# Sequence variants of a minibinder against putative ribonuclease VapC9

The target is the putative ribonuclease VapC9, or possibly one domain of it. Its site is a largely helical surface, which an 86-residue minibinder covers with its first and second helices. All structures and outcomes described here are computed predictions, and none has been measured in an experiment.

Target sequence: MNILDASAIFNLFQGGKYEILVMGATIPLARYEIGNILWKNYNIRGRISKEEALKSGTVLFELFDSIEPVKPSSELTLSLSLEEGLTFYDSSYLVSAIETGYNLVTDDMKLYKIASSKVRVMTSSDLK

Starting binder sequence: SGKRERERMADKRFLWTMALQLATTIRDMRKKAAASPVGSAAWRAYERVARFLTKALKKIIRLFAETNSGEETAELEREAQKILNS

Structure prediction before any mutation:
Amino acid sequence: MNILDASAIFNLFQGGKYEILVMGATIPLARYEIGNILWKNYNIRGRISKEEALKSGTVLFELFDSIEPVKPSSELTLSLSLEEGLTFYDSSYLVSAIETGYNLVTDDMKLYKIASSKVRVMTSSDLK
Amino acid sequence: SGKRERERMADKRFLWTMALQLATTIRDMRKKAAASPVGSAAWRAYERVARFLTKALKKIIRLFAETNSGEETAELEREAQKILNS
């Protein structure tokens, strides 16, 4: 069982790894991070058209609704974020993995490195 | 107008590819469920995945139909069904 951060969700979707997405778990706020990734790919990076962003977003959010929501302890999330120099959101993914015992899946190498001493960590490309 | 046509054709290919990838994954999940004891945890997991991906496949076909002909949409549906049945 896997805790998926927003980077992992987006990359698994782009790679067509839909079963891994649906079988995963994430925090509810990952929805908004994913929306921001799509927005950046349109507005900042110029990688996709407006129509592609809207249509892919529609499908991705449909799949996202199937991902199990988890709710990490707010107190532990905050304390770990301050101790490790993580954003609150990155800490919430890590604490979710700690509290559930699930693997953490992330393509953010800063989060990966910090998390690797605490939980089993994988990238999206490590998954088949 | 040429840019818009290139974007429309890229969007069409993107939706087509995703639909067939979804169909492939649904087929695979149904085969794994069929190889599992009915009511087992594995059976329930594969059936759940197949159900959610089927909703996504229906959504992507509707999106395809919004900007493509009825004949093209019917072709996509036939190709997806071939995969589901394979």

The site combines target F13, Y18, V22, M23, V59 and L63, which offer nonpolar surface, with charged residues including E19, E51, E52, K55 and E62. Each mutant is built on and compared with the working design, meaning the best design so far, beginning with the starting sequence. All edits are in the binder.

Mutant 1. K59T replaces a helix 2 lysine that lies against target T58. Predicted affinity rises sharply, and the edit enters the working design. The threonine forms a hydrogen bond with target E62. Nearby, binder K55 comes into contact with the same glutamate, and binder L63 gains a backbone hydrogen bond with target K55. A short polar side chain probably lets the helices settle together more closely than the long lysine allows.

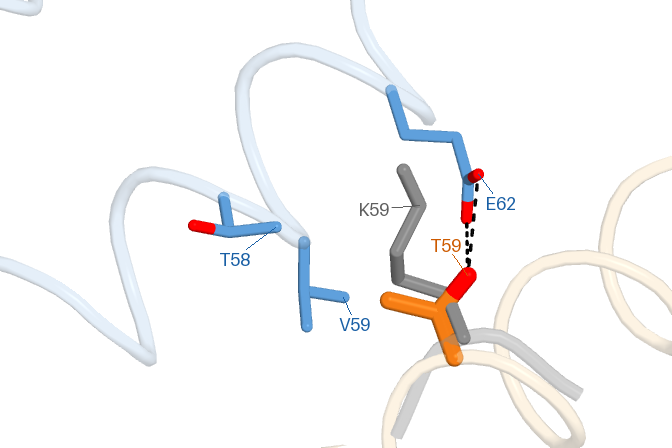
K59T is shown with target T58, V59 and E62, with the old side chain in gray, the new one in orange and target residues in blue. These views use one predicted model apiece and draw its polar contacts as dashes; a bond that most other predictions lack is treated as absent in the text.

Mutant 2. E7D shortens a helix 1 glutamate that touches target S49. Predicted affinity is essentially unchanged, so E7 stays. Aspartate keeps both the negative charge and the contact with the serine, suggesting that the extra reach of glutamate matters little here.

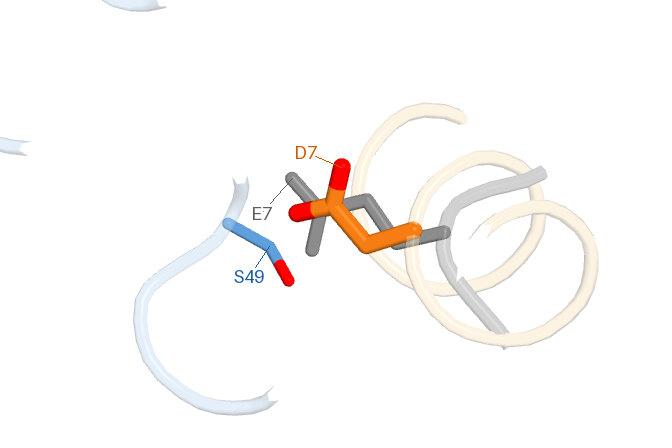
E7D is shown beside target S49.

Mutant 3. F52V removes a helix 2 aromatic ring that rests on target V22 and S66. The edit is predicted to improve binding and is carried forward. Valine meets the same target residues, so the contacts alone do not explain the gain. One possibility is that a compact, branched side chain fits between the helices more easily than a bulky ring.

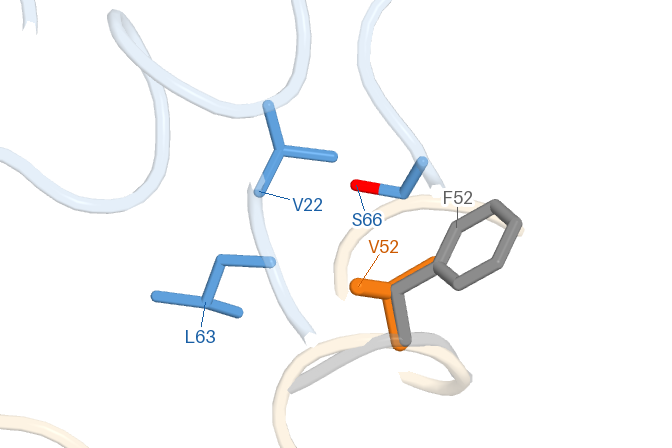
F52V is shown with target V22, L63 and S66.

Mutant 4. K55R exchanges the binder's helix 2 lysine next to target E62 for arginine. The predicted effect is neutral, and the lysine is retained. Arginine also lies against target E62, while binder D11 ends up near the like-charged target E51. The two basic side chains appear to serve about equally well.

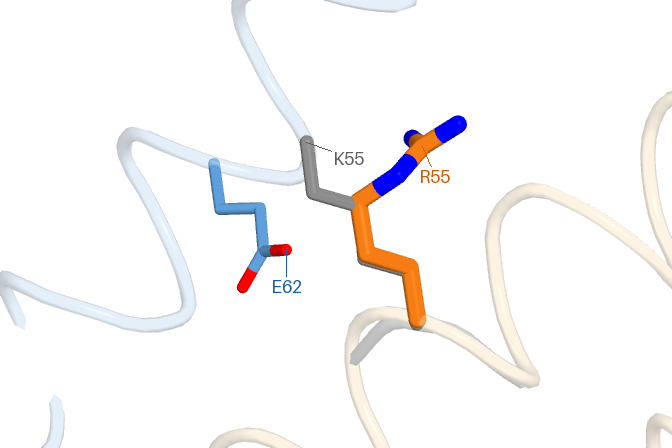
Binder edit K55R is shown beside target E62.

Mutant 5. K55N puts a shorter, uncharged amide in place of the same lysine alongside target E62. This is predicted to be tolerated without benefit, and the working design stands. Asparagine only grazes the glutamate. Taken with the arginine result, this suggests that neither positive charge nor close contact is essential at binder position 55.

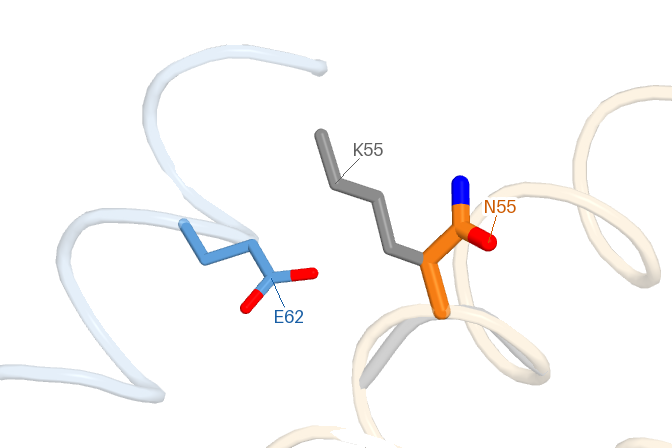
Binder edit K55N is shown beside target E62.

Mutant 6. N68F introduces an aromatic ring at a loop asparagine that has no lasting contact with the target. Predicted affinity holds level, and the edit is dropped. Phenylalanine finds no steady partner either, presumably because the position lies too far from the site for added nonpolar surface to be buried there.

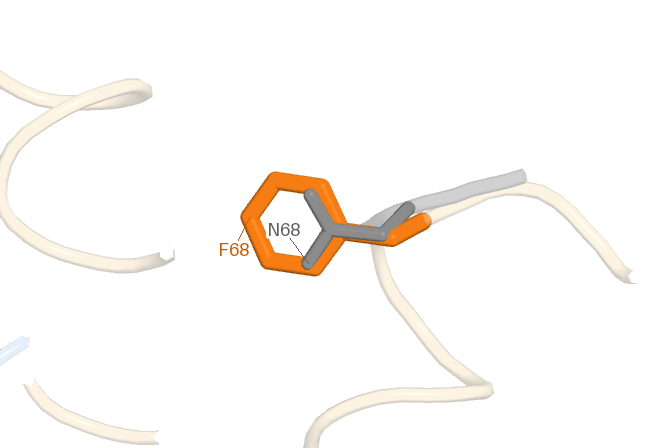
N68F is shown with no target residue close enough to draw.

Mutant 7. L53I and T59R alter helix 2 together, where the leucine contacts target Y18 and the threonine hydrogen-bonds to target E62. The pair is predicted to impair binding and is not kept. Isoleucine makes only glancing contact with target Y18, V22 and L63, while arginine lies along target T58 and forms a salt bridge with E62. Looser packing at position 53 could be responsible, as could the return of a long side chain at 59, but the two effects cannot be separated.

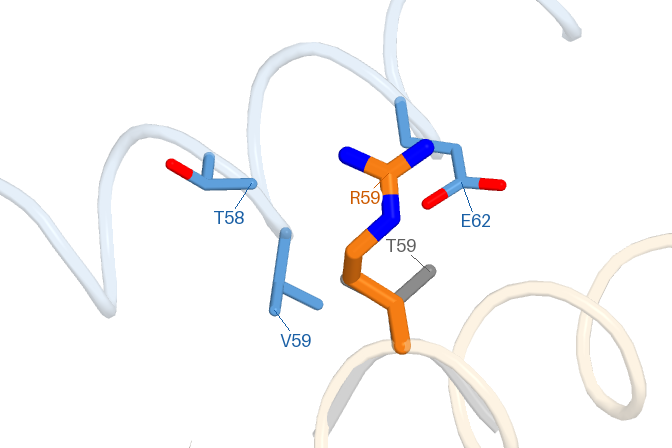
T59R is shown with target T58, V59 and E62.

Mutant 8. E7D again shortens the glutamate beside target S49, this time in a binder carrying V52. There is no appreciable predicted gain or loss, and E7 remains. Aspartate still reaches the serine, which supports the view that either acidic residue suits this end of helix 1.

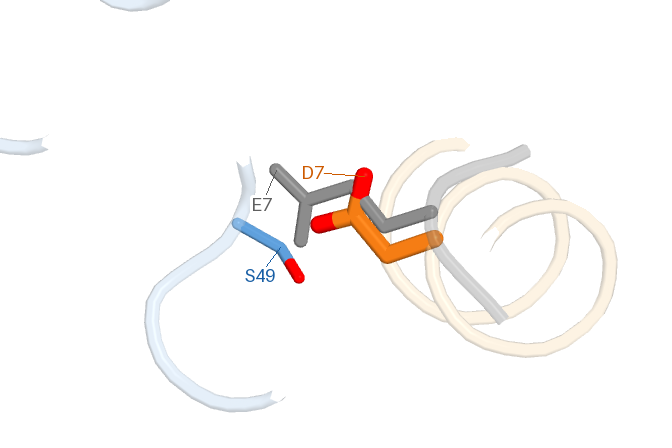
E7D is shown next to target S49.

Mutant 9. Q21M replaces a helix 1 glutamine that both leans on and hydrogen-bonds to target Y18. Predicted affinity hardly moves, so the glutamine stays. Methionine sits against G16 in a target loop instead, and binder T25 loses its contact with target E19. The new nonpolar contact may offset what is lost, or these interactions may all contribute little.

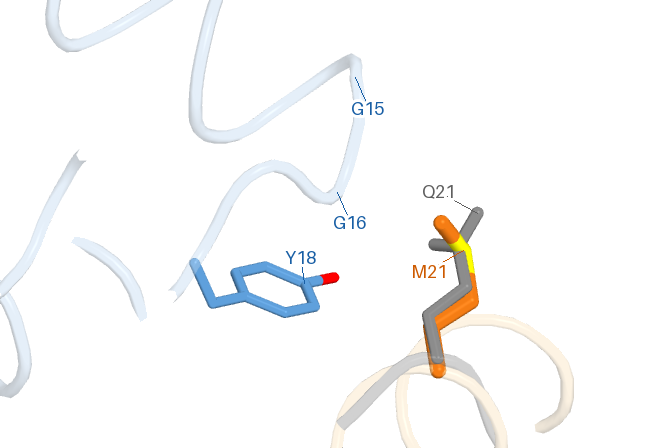
Q21M is shown with target G15, G16 and Y18.

Mutant 10. M18W and M29R change two helix 1 methionines, the first lying against target F13 and V59 and the second against target E19. Predicted affinity falls, and both methionines are retained. Tryptophan keeps the old partners, reaches target S56 and hydrogen-bonds to target Y18, while arginine forms a salt bridge with target E19. Binder A45 also meets target M23. However, binder F14 and T25 part from target S56 and E19 respectively, and binder Q21 loses its hydrogen bond to target Y18. The larger side chains may gain their contacts by displacing their neighbors, although neither edit can be blamed individually.

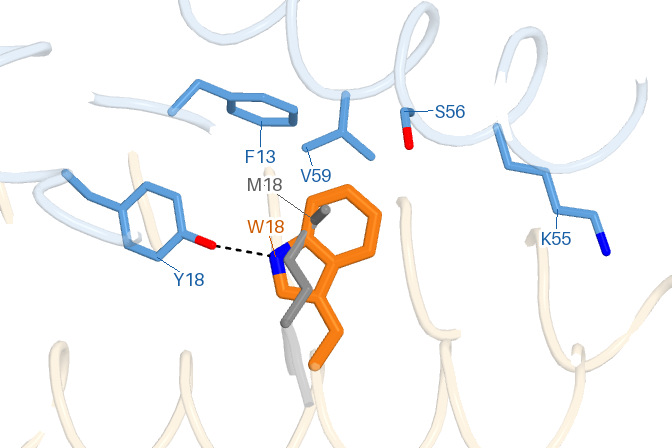
M18W is shown with target F13, Y18, K55, S56 and V59.

Mutant 11. Y46W enlarges a helix 2 aromatic residue that touches target M23. The predicted effect is negligible, and the tyrosine stays. Tryptophan rests on the same methionine and finds no further partner, so the smaller ring probably already supplies what this contact can offer.

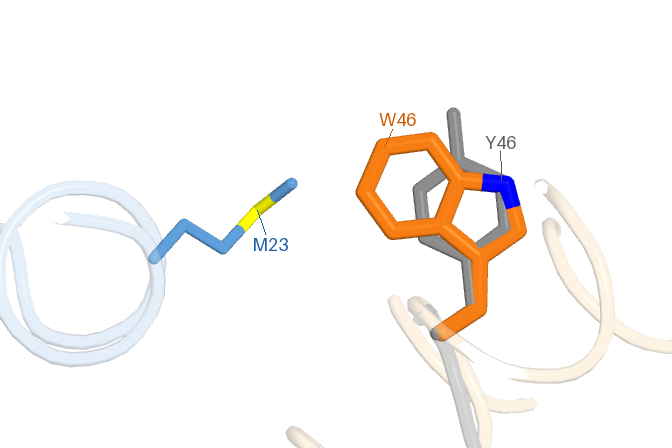
Y46W is shown beside target M23.

Mutant 12. D11L and F14M edit neighboring turns of helix 1. The aspartate only brushes target E51 and E52, and the phenylalanine lies against target E52 and S56. The result is a predicted gain in affinity, and both edits join the working design. Leucine fits against target E51, E52 and K55, while methionine keeps the partners of the ring it replaces. Target K55 also trades a hydrogen bond with binder T67 for a salt bridge with binder E66. Removing a negative charge beside the target's glutamates plausibly relieves repulsion, and flexible methionine may fit better than phenylalanine, but neither edit is tested alone.

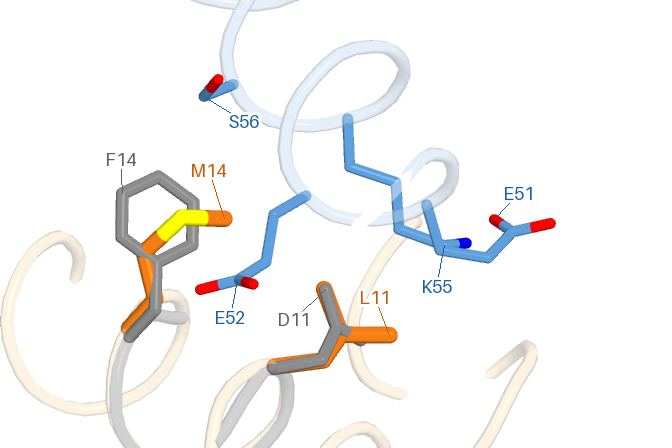
D11L and F14M are shown with target E51, E52, K55 and S56.

Mutant 13. L11A trims the new leucine, which contacts target E51, E52 and K55, to a methyl group. Predicted affinity stays about the same, and L11 is kept. Alanine touches only target E51. Binder T67 gains hydrogen bonds to target E51 and K55, while binder E66 loses its salt bridge and binder Q21 no longer rests against target Y18. Leucine's bulk thus seems dispensable, perhaps because the polar contacts rearrange. The preceding gain may owe more to removing the aspartate, to M14, or to both.

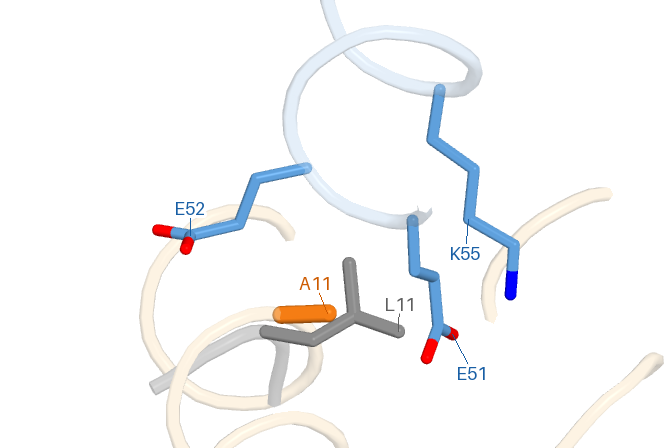
L11A is shown with target E51, E52 and K55.

Mutant 14. Q21M is now made alongside L11 and M14, again removing the glutamine that contacts and hydrogen-bonds to target Y18. The edit is predicted to be neutral and is not adopted. Methionine once more lies against target G16. Similar outcomes in two backgrounds suggest that the glutamine's hydrogen bond is replaceable.

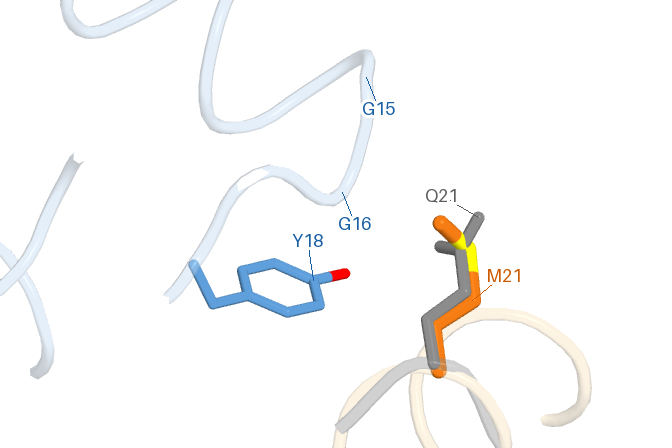
Q21M is shown near target G15, G16 and Y18.

Mutant 15. A74D places a negative charge on helix 3, at an alanine with no persistent target contact. Predicted binding is little affected, and the alanine remains. The aspartate likewise stays clear of the target, so its charge probably has little opportunity to help or hinder.

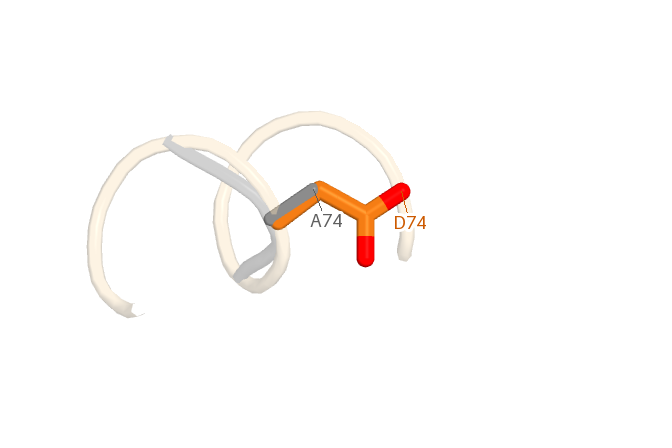
A74D is shown with no target residue near enough to include.

Mutant 16. V52I adds a carbon to the helix 2 valine that meets target V22 and S66. The change is predicted to be tolerated but brings no advantage, so V52 stays. Isoleucine keeps the same partners, although binder Q21 loses its packing against target Y18. With valine favored over phenylalanine and level with isoleucine, the position appears to prefer a branched aliphatic residue while allowing some latitude in size.

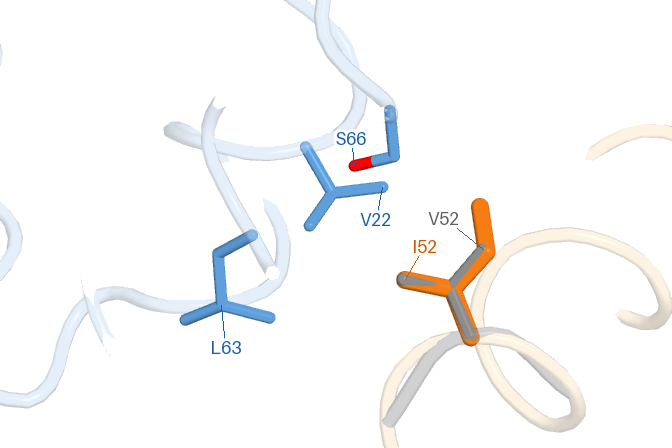
V52I is shown with target V22, L63 and S66.

Mutant 17. Q21W substitutes a large aromatic side chain for the glutamine hydrogen-bonded to target Y18. Predicted affinity neither rises nor falls appreciably, and the working design is unchanged. Tryptophan spreads across target G15, G16 and Y18 without the hydrogen bond. This part of the site seems open enough to accept a large ring, with the wider contact perhaps only making up for the lost polar interaction.

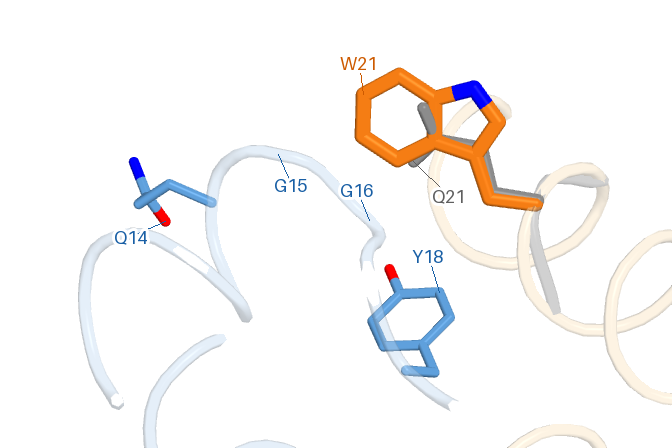
Q21W is shown with target Q14, G15, G16 and Y18.

Mutant 18. I60V and L63F shrink one helix 2 residue and enlarge another. The isoleucine contacts target V59, while the leucine lies against target K55 and T58 and has a backbone hydrogen bond with that lysine. Together the edits have no clear predicted effect, and neither is kept. Valine still meets target V59, and phenylalanine covers target K55, T58 and V59. The backbone hydrogen bond disappears, as does the contact between binder L15 and target K55. The changes in size may compensate for each other, or each may be harmless alone.

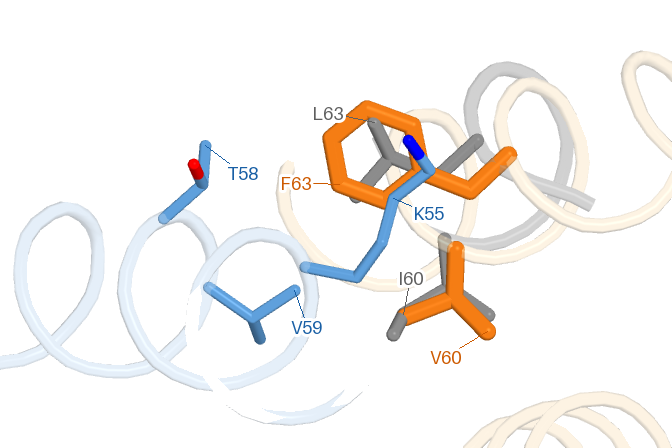
Binder edits L63F and I60V are shown with target K55, T58 and V59.

The best design overall is mutant 12, which carries D11L, F14M, F52V and K59T. Its predicted affinity is far higher than that of the starting sequence, and its interface is modelled with confidence.

Final binder sequence: SGKRERERMALKRMLWTMALQLATTIRDMRKKAAASPVGSAAWRAYERVARVLTKALKTIIRLFAETNSGEETAELEREAQKILNS

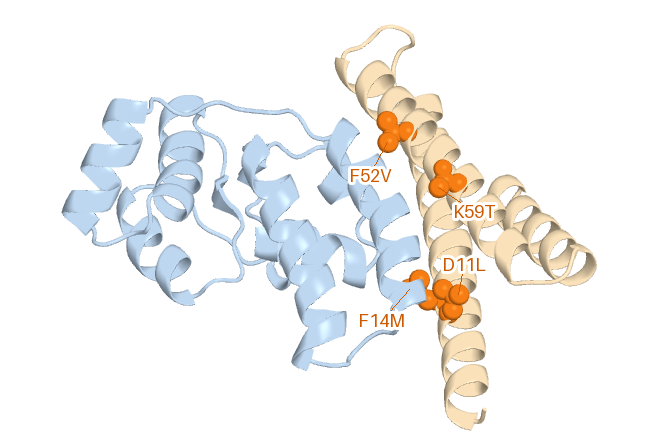
The whole final complex is shown with the target in pale blue, the binder in pale orange and the side chains that differ from the start as orange spheres.

The predictions favor a binder that lays a mostly aliphatic face across the target's nonpolar patch. Binder M18 covers target F13 and V59, with binder I60 also meeting that valine. Binder L22 and L53 contact target Y18, and binder Y46, V49 and V52 cover target V22 and M23 between them. Several of these positions are never varied alone, so their importance is inferred from the modelled structure.

The clearest preferences lie on helix 2, where the predictions favor a short hydrogen-bonding threonine at position 59, facing target E62, and valine or isoleucine at 52, facing target V22 and S66. On helix 1 they favor an uncharged leucine or alanine at 11, beside target E51 and E52, in combination with methionine at 14. Binder positions 7, 21, 46 and 55 accept the alternatives tried, and the edits at 68 and 74, away from the site, offer no predicted benefit.

The predictions argue against lysine at binder position 59 and phenylalanine at 52. They also disfavor D11 with F14, I53 with R59, and W18 with R29, each judged only as a pair. The last two pairs add a salt bridge and still lower predicted affinity, so this target appears to reward side chains that fit the available space more than larger ones that reach for extra contacts.